The target was a Dabb family protein from Eubacteriales, possibly a single domain of it: MIRHIVAWAHQKGFSAEENQHNAQKVKETLEALKGQIEGVVELEVLIDPLDTSDKSVMLISLFASQAALAAYQVHPAHLEAAGFVKSVMEERICLDFDLG

The starting antibody Fv, numbered sequentially along each chain, was: VH: QVQLQESGPGLVKPSETLSLTCAVSGHSISSDHFWGWIRQPPGRGLEWIGSIYSGGRAFTNPSLKSRATISVDTSKNQFSLKLNSVTAADTAVYYCARSAASILQWDYWGQGTLVTVSS VL: DIQLTQSPSFLSASVGDRVTIICRASQGVREFFAWYQQKPGKAPKLLIYAALLLQSGVPSRFSGSGSGTEFTLTISSLQPEDFATYYCQQSESNVDTFGQGTKVEIK

Computed backbone of the complex, before any changes:
């Protein structure tokens, strides 16, 4: 199984209220993909970071295989969700691990 | 079918503001898309000027040092570019373009309009 | 900013040739990578998006491959209408950038 973790910061120039709204929409949009895309075992978005967190929003997901992750990344539903995320987030990091 | 058409003055004097408008037909500018401006100096490559997400914020190329402003008029289904303090280096063909959310690349382009900066 | 460098800058080829154009990125790029074709006096035309997906209406002789910092556009059998300038582009960062272009000319 493949562990796929992605984290972002908020783009500069949004208010705290806008950041909260944007983060909620990111969570809703990305979590909906589990029901739309085969091979997604787990997908959760965390949006309420502690003050010690370097990033503000995190996707934590699990895929059946590397092939499932690759198919997910180019799936039309994911590309549409990624477009919204790109419009409100920045400083993306990605961690992919094979859990064997 | 989505169509984009640039309009504006073809000649602008140095130090003045270049203003262009892109009229969008066949699609609502309020949908989840990026709308952008790309330019090409004669005989040169493509340079992204900036883009605006539907109902959201504009992003501009830092190389333009905040001279570029992109705005949307949803009532006219148009978006616009203003480029302040122009010089001869700003002479180019200016394209407006759309990036569909499911593609995230410039899939429709206007025909382009040449803007010459000359005294 | 993510810089894109194309090679070659110029390519002379015959109809029927296999043509390969390489684009190298200064940082990793994932799904937000594209190839465009531009003919003189015309707007660019999207060929490949998400690094490898063929845009609707584009002939199957065009293909994209690669990931990370190296991407390739291939024309399997060059046709007369394929003589044009080709650009790579990334939108992974908030600043879109284009390669400098590759002009494909008839031999």
């Amino acid at each position: 199984m493949i562990r796929h973790i992605v984290a972002w910061a908020h783009q500069k120039g949004f208010s705290a209220e806008e950041n909260q709204h944007n983060a909620q929409k990111v969570k809703e949009t990305l979590e909906a993909l589990k029901g739309q895309i085969e091979g997604v075992v787990e997908l959760e978005v965390l949006i309420d970071p502690l003050d010690t967190s370097d990033k503000s929003v995190m996707l934590i997901s699990l895929f059946a295989s590397q092939a499932a992750l690759a198919a997910y990344q180019v799936h039309p539903a994911h590309l549409e969700a990624a477009g919204f995320v790109k419009s409100v987030m920045e400083e993306r990091i990605c961690l992919d691990f094979d859990l064997g | 079918q989505v169509q984009l058409q640039e309009s504006g003055p073809g000649l602008v004097k140095p130090s003045e503001t270049l203003s262009l408008t892109c009229a969008v037909s066949g699609h609502s500018i309020s949908s989840d898309h990026f709308w952008g401006w790309i330019r090409q100096p004669p005989g040169r490559g493509l340079e992204w000027i900036g883009s605006i997400y539907s109902g959201g914020r504009a992003f501009t190329n830092p190389s333009l040092k905040s001279r570029a402003t992109i705005s949307v008029d949803t009532s006219k289904n148009q978006f616009s570019l203003k480029l302040n303090s122009v010089t001869a280096a700003d002479t180019a063909v200016y394209y407006c373009a759309r990036s569909a959310a499911s593609i995230l690349q410039w899939d429709y382009w206007g025909q382009g309009t040449l803007v010459t900066v000359s005294s | 900013d993510i810089q894109l460098t194309q090679s070659p800058s110029f390519l002379s080829a015959s109809v029927g040739d296999r043509v390969t154009i390489i684009c190298r990125a200064s940082q990793g790029v994932r799904e937000f990578f594209a190839w465009y074709q531009q003919k003189p006096g015309k707007a660019p035309k999207l060929l490949i998006y998400a690094a490898l997906l063929l845009q609707s209406g584009v002939p199957s002789r065009f293909s994209g491959s690669g990931s990370g910092t190296e991407f390739t556009l291939t024309i399997s059998s060059l046709q007369p209408e394929d003589f044009a300038t080709y650009y790579c582009q990334q939108s992974e960062s908030n600043v879109d950038t284009f390669g400098q272009g590759t002009k494909v000319e008839i031999k």

All structures and outcomes described here were computed, and no affinity was measured.

The first variant combined light Glu31→Asp and light Glu92→Ile. Light Glu31 had rested against target Leu79, while light Glu92 had grazed target Lys86 and Arg92. After these swaps, the binder was predicted to lose much affinity relative to the incumbent, the best design so far. No reliable pose emerged, and neither swap could be blamed individually.

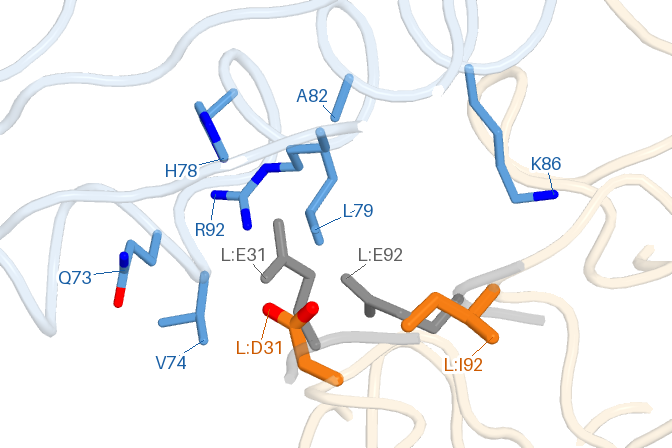
Light Glu31→Asp and Glu92→Ile near target Leu79, Lys86 and Arg92, with old side chains gray, new ones orange and target residues blue. In every panel, a dashed line is a polar contact in that particular model; only those that persist from model to model count as bonds in the text.

Heavy Phe34→Gly, light Glu31→Asn and light Ser93→Pro replaced residues that had met target Ser87, Leu79 and, faintly, Lys86, respectively. Carrying them, the modelled complex appeared far less stable than the incumbent. Its arrangement was uncertain, but removing an aromatic ring from the target helix was one plausible cost.

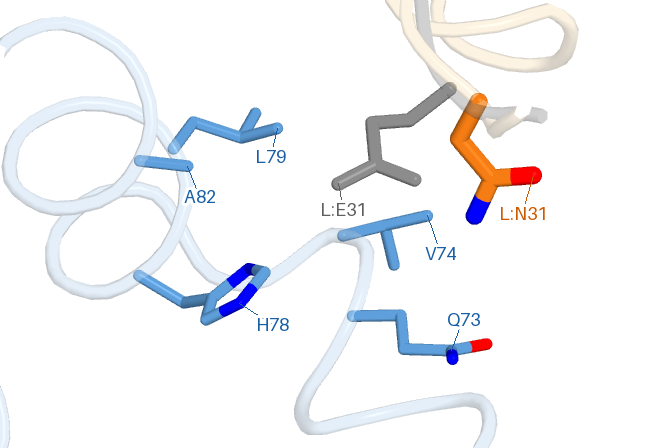
Light Glu31→Asn near target Gln73, Val74 and Leu79.

Heavy Ser102→Arg came with light Ser93→Ala. The heavy serine had brushed target Pro76, Leu79 and Glu80, and the light serine target Lys86. Versus the incumbent, this variant was predicted to be much the weaker binder. It could not be placed with confidence; arginine may have been too bulky despite the nearby glutamate.

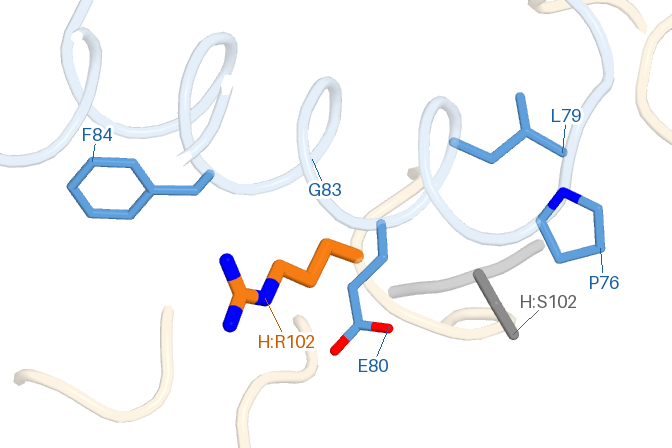
Heavy Ser102→Arg, laid onto the earlier design's pose, near target Pro76, Leu79 and Glu80.

Heavy Leu104→Val and light Leu53→Phe altered one leucine lying on target Ala82 and Gly83 and another just reaching target Val74. Assuming the binder acquired both, the complex was expected to be far less stable. No dependable pose resulted. Valine may have fallen short of the helix, or phenylalanine crowded its site.

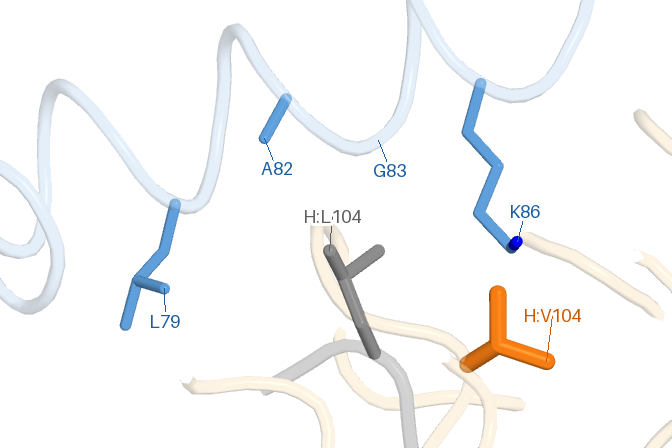
Heavy Leu104→Val near target Ala82 and Gly83.

Heavy Trp106→Tyr changed a CDR-H3 residue with no lasting target contact. After the swap, the binder showed a predicted loss in affinity. Tyrosine also stayed clear of the target. Heavy Ser102 gained packing on target Glu80, but heavy Phe34 left target Ser87 and light Phe32 left target Ala82, suggesting an indirect effect on the loops.

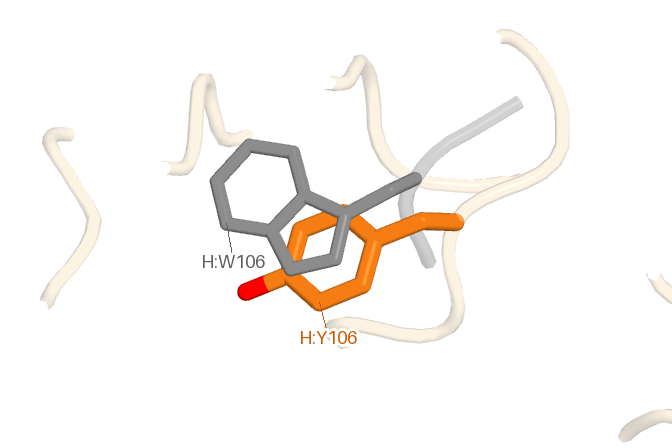
Heavy Trp106→Tyr, with no target residue close enough to draw.

Light Arg30→His replaced a CDR-L1 arginine that had sat close to the like charge of target Arg92. Carrying histidine, the modelled complex appeared more stable, and this variant became the incumbent. Light His30 hydrogen-bonded to target Arg92 and packed against target Cys94. A compact, largely neutral ring probably relieved repulsion while fitting against the strand.

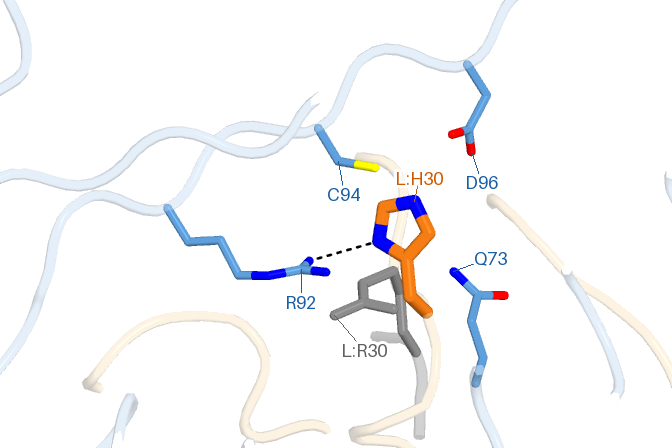
Light Arg30→His near target Arg92 and Cys94.

Light Glu92→Trp removed a glutamate that now formed a salt bridge with target Arg92. Versus the incumbent, the variant was predicted to bind far more weakly. No credible pose was found. Tryptophan gave up the charge pair and may have been too large to offer a substitute contact.

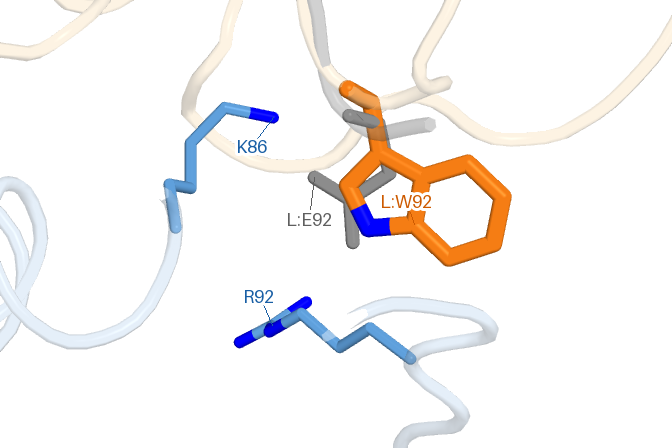
Light Glu92→Trp near target Lys86 and Arg92.

Light Phe32→Asp exchanged a ring that had lain against target Ala82 and Lys86. With aspartate there, the complex was expected to be less stable. The new residue formed a salt bridge with target Lys86, and light Asn94 bonded to that lysine's backbone, but light Ala50 lost target Leu79. The polar gains apparently did not repay the lost packing.

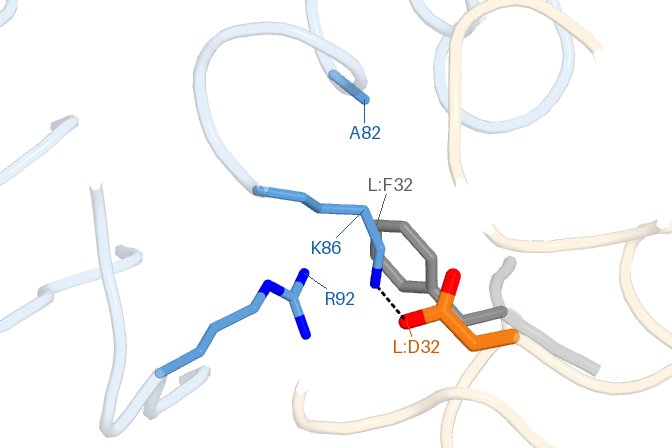
Light Phe32→Asp near target Ala82, Lys86 and Arg92.

Heavy Phe59→His was paired with light Glu92→Tyr. The phenylalanine had leaned on target Gln11, and the glutamate had paired with target Arg92. After both swaps, the binder showed a predicted gain in affinity and became the incumbent. Heavy His59 hydrogen-bonded to target Gln11. Light Tyr92 packed on target Arg92 and bonded to its backbone, while its own backbone bonded to target Lys86. Heavy Arg57 gained target Gly13, although light Phe32 lost its packing. Both new rings offered polar groups to polar partners, but their contributions could not be separated.

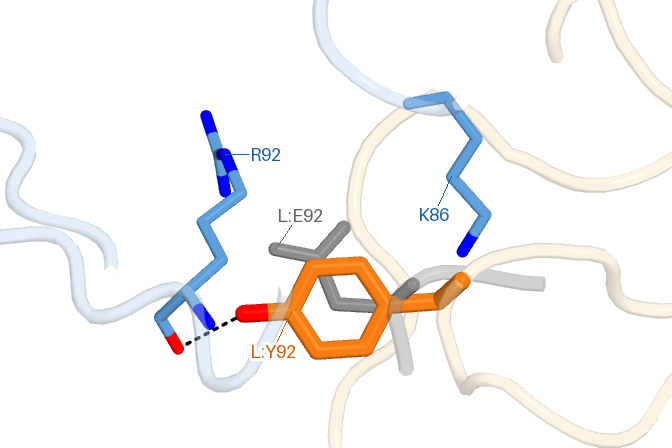
Light Glu92→Tyr near target Lys86 and Arg92.

Heavy Ala101→Pro, light Leu53→Ile and light Tyr92→Arg were tried together. The alanine had no persistent contact by then, the leucine touched target Val74, and the tyrosine engaged target Lys86 and Arg92. Carrying these swaps, the modelled complex appeared less stable than the incumbent. Proline grazed target Leu79 and isoleucine retained target Val74. Light Arg92 kept the bond to the backbone of target Arg92 but lost the tyrosine's other contacts, while light Phe32 moved against that target residue. Bringing like charges together again may have been costly.

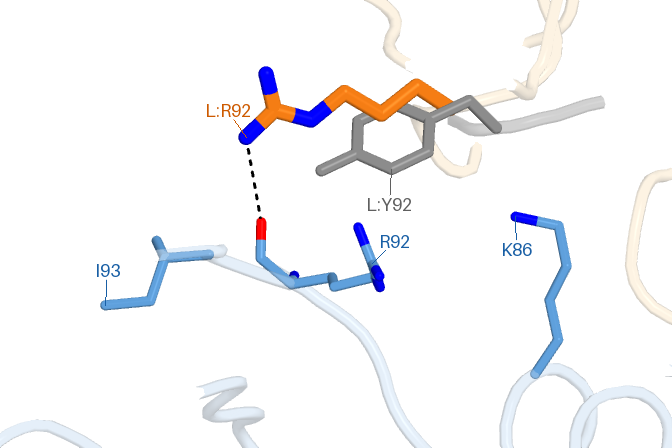
Light Tyr92→Arg near target Lys86, Arg92 and Ile93.

Heavy Ala101→Pro was then tried alone, at the same uncontacted CDR-H3 position. Versus the incumbent, this variant was predicted to be the stronger binder, and it was carried forward. Proline packed on target Glu80, and heavy Leu104 shifted from target Lys86 to Ala82, although light Tyr92 lost its bond to target Lys86. Proline may have stiffened the loop against the helix, which suggested that the preceding loss arose from one or both light-chain swaps.

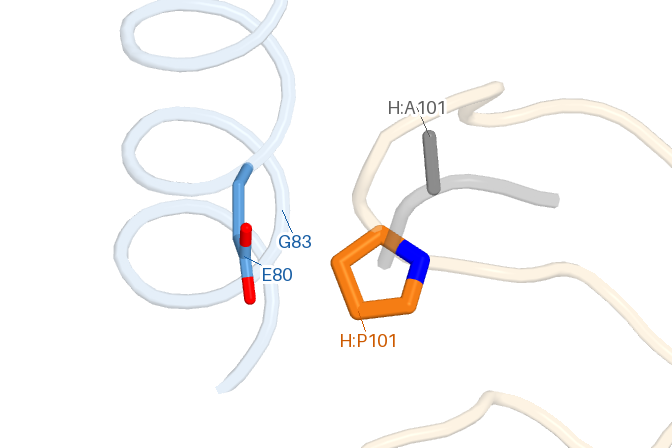
Heavy Ala101→Pro near target Glu80 and Gly83.

Light His30→Gln and light Leu53→Trp replaced residues resting on target Cys94 and Val74, respectively. Assuming the binder acquired both, the complex was expected to be much less stable. No trustworthy pose remained. Either the loss of the histidine ring or the bulk of tryptophan could have been responsible.

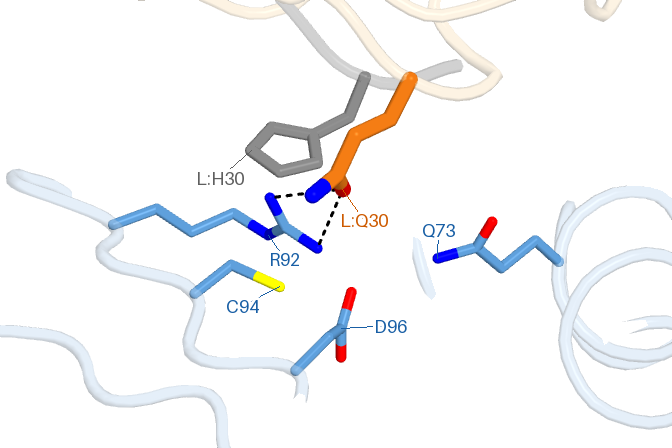
Light His30→Gln near target Arg92 and Cys94.

Heavy His33→Val, Ser99→Thr and Gln105→Asn changed residues that had no regular contact with the target. After these swaps, the binder showed a predicted gain in affinity and became the incumbent. The new residues made no steady contacts either, but heavy Tyr53 met target Phe84, heavy Arg57 bonded to the backbone of target Lys12, and heavy Ser102 packed on target Pro76. Together the swaps may have repositioned the heavy-chain loops.

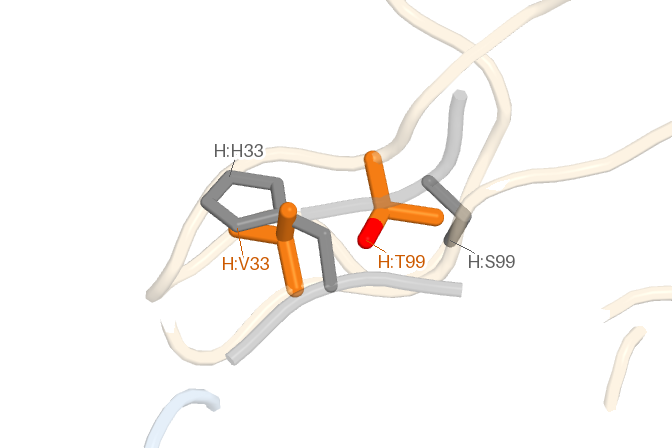
Heavy His33→Val and Ser99→Thr, with no target residue close enough to draw.

Light Tyr92→Phe removed the hydroxyl from a residue that both packed on target Arg92 and bonded to its backbone. Carrying phenylalanine, the modelled complex appeared less stable than the incumbent. The packing survived but the hydrogen bond did not. Heavy Arg57 also lost its bond to target Lys12, while heavy Tyr53 gained target Gly83. The hydroxyl therefore seemed to help anchor the ring.

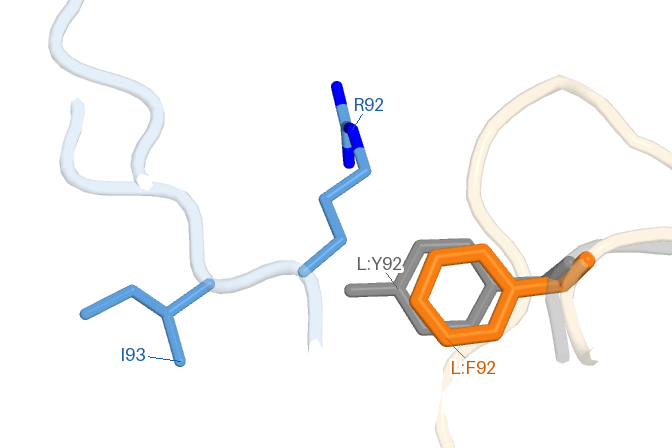
Light Tyr92→Phe near target Arg92 and Ile93.

Heavy Asp32→Pro, heavy Trp106→Tyr and light Asn94→Pro were combined. Neither heavy residue had held a target contact, and the asparagine had only skimmed target Gln11, Lys86, Met89 and Glu90. Versus the incumbent, the variant was predicted to bind about equally well, and it was not retained. Contacts at these positions were unchanged; heavy Tyr53 gained target Gly83 and light Ala50 lost target Leu79. The contacts did not explain why heavy Tyr106 was tolerated in this setting.

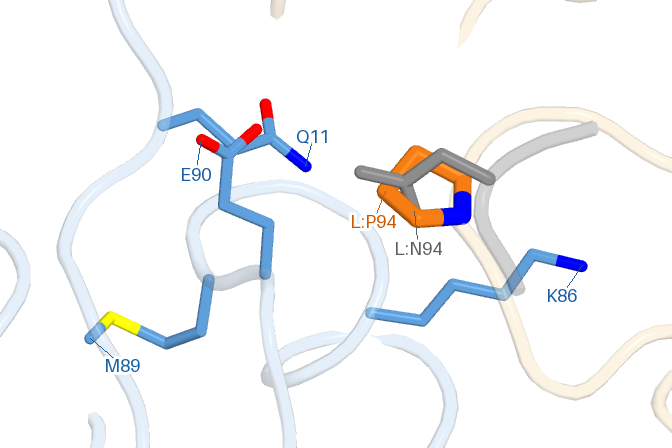
Light Asn94→Pro near target Gln11, Lys86, Met89 and Glu90.

Light Phe32→Ile replaced a ring that was again lying on target Ala82. With isoleucine there, the complex was expected to be far less stable than the incumbent. Isoleucine made no sustained contact, and light Ala50 lost target Leu79, as it had with aspartate, although light His30 gained packing on target Arg92. The site seemed to need the reach and flat face of the ring, beyond hydrophobicity alone.

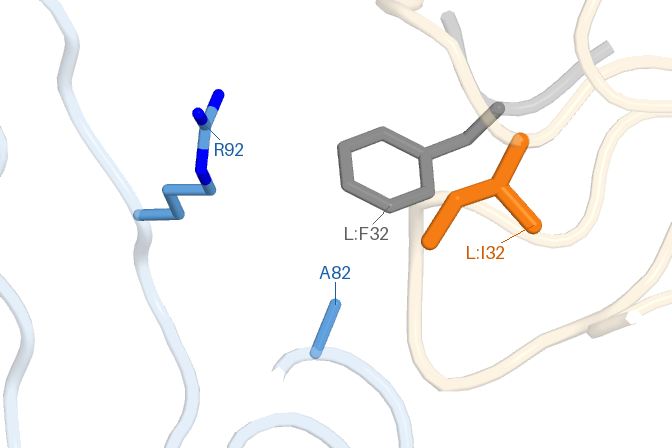
Light Phe32→Ile near target Ala82 and Arg92.

The best design overall carried heavy His33→Val, Phe59→His, Ser99→Thr, Ala101→Pro and Gln105→Asn, with light Arg30→His and Glu92→Tyr. It was predicted to bind far better than the starting antibody, through a confidently modelled interface.

Its sequence was: VH: QVQLQESGPGLVKPSETLSLTCAVSGHSISSDVFWGWIRQPPGRGLEWIGSIYSGGRAHTNPSLKSRATISVDTSKNQFSLKLNSVTAADTAVYYCARTAPSILNWDYWGQGTLVTVSS VL: DIQLTQSPSFLSASVGDRVTIICRASQGVHEFFAWYQQKPGKAPKLLIYAALLLQSGVPSRFSGSGSGTEFTLTISSLQPEDFATYYCQQSYSNVDTFGQGTKVEIK

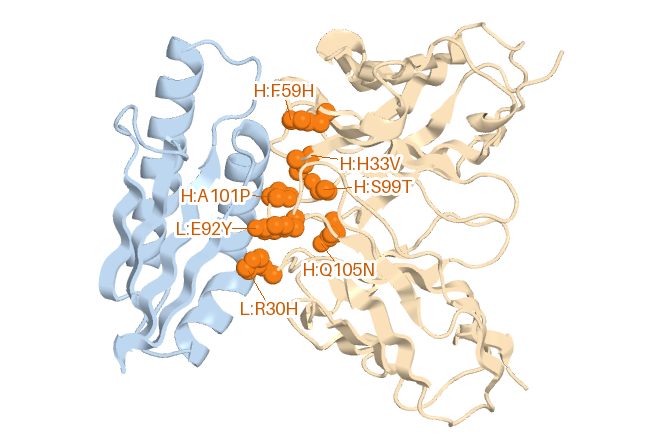
The whole final complex, with the target pale blue, the binder pale orange and side chains differing from the start as orange spheres.

Along the target's helical surface from Val74 to Ser87, the predictions favored close, mostly nonpolar packing. Light Phe32 and heavy Leu104 covered target Ala82, heavy Pro101 and Ser102 met target Glu80 and Pro76, and heavy Phe34 and Tyr53 lay over the stretch from target Gly83 to Ser87. Light Ala50 and Leu53 covered target Val74, and light Asp96 and the backbone of light Ser91 held target Lys86. On either side, the predictions favored rings capable of hydrogen bonding: light His30 and Tyr92 by target Cys94 and Arg92, and heavy His59 at target Gln11, beside the bonds from heavy Arg57 to the backbone of target Lys12 and Gly13.

The predictions disfavored positive charge beside target Arg92, tryptophan or phenylalanine in place of light Tyr92, and aspartate or isoleucine in place of light Phe32. More tentatively, because these swaps were never isolated, they disfavored shortening light Glu31, heavy Phe34 or heavy Leu104, and enlarging heavy Ser102 or light Leu53.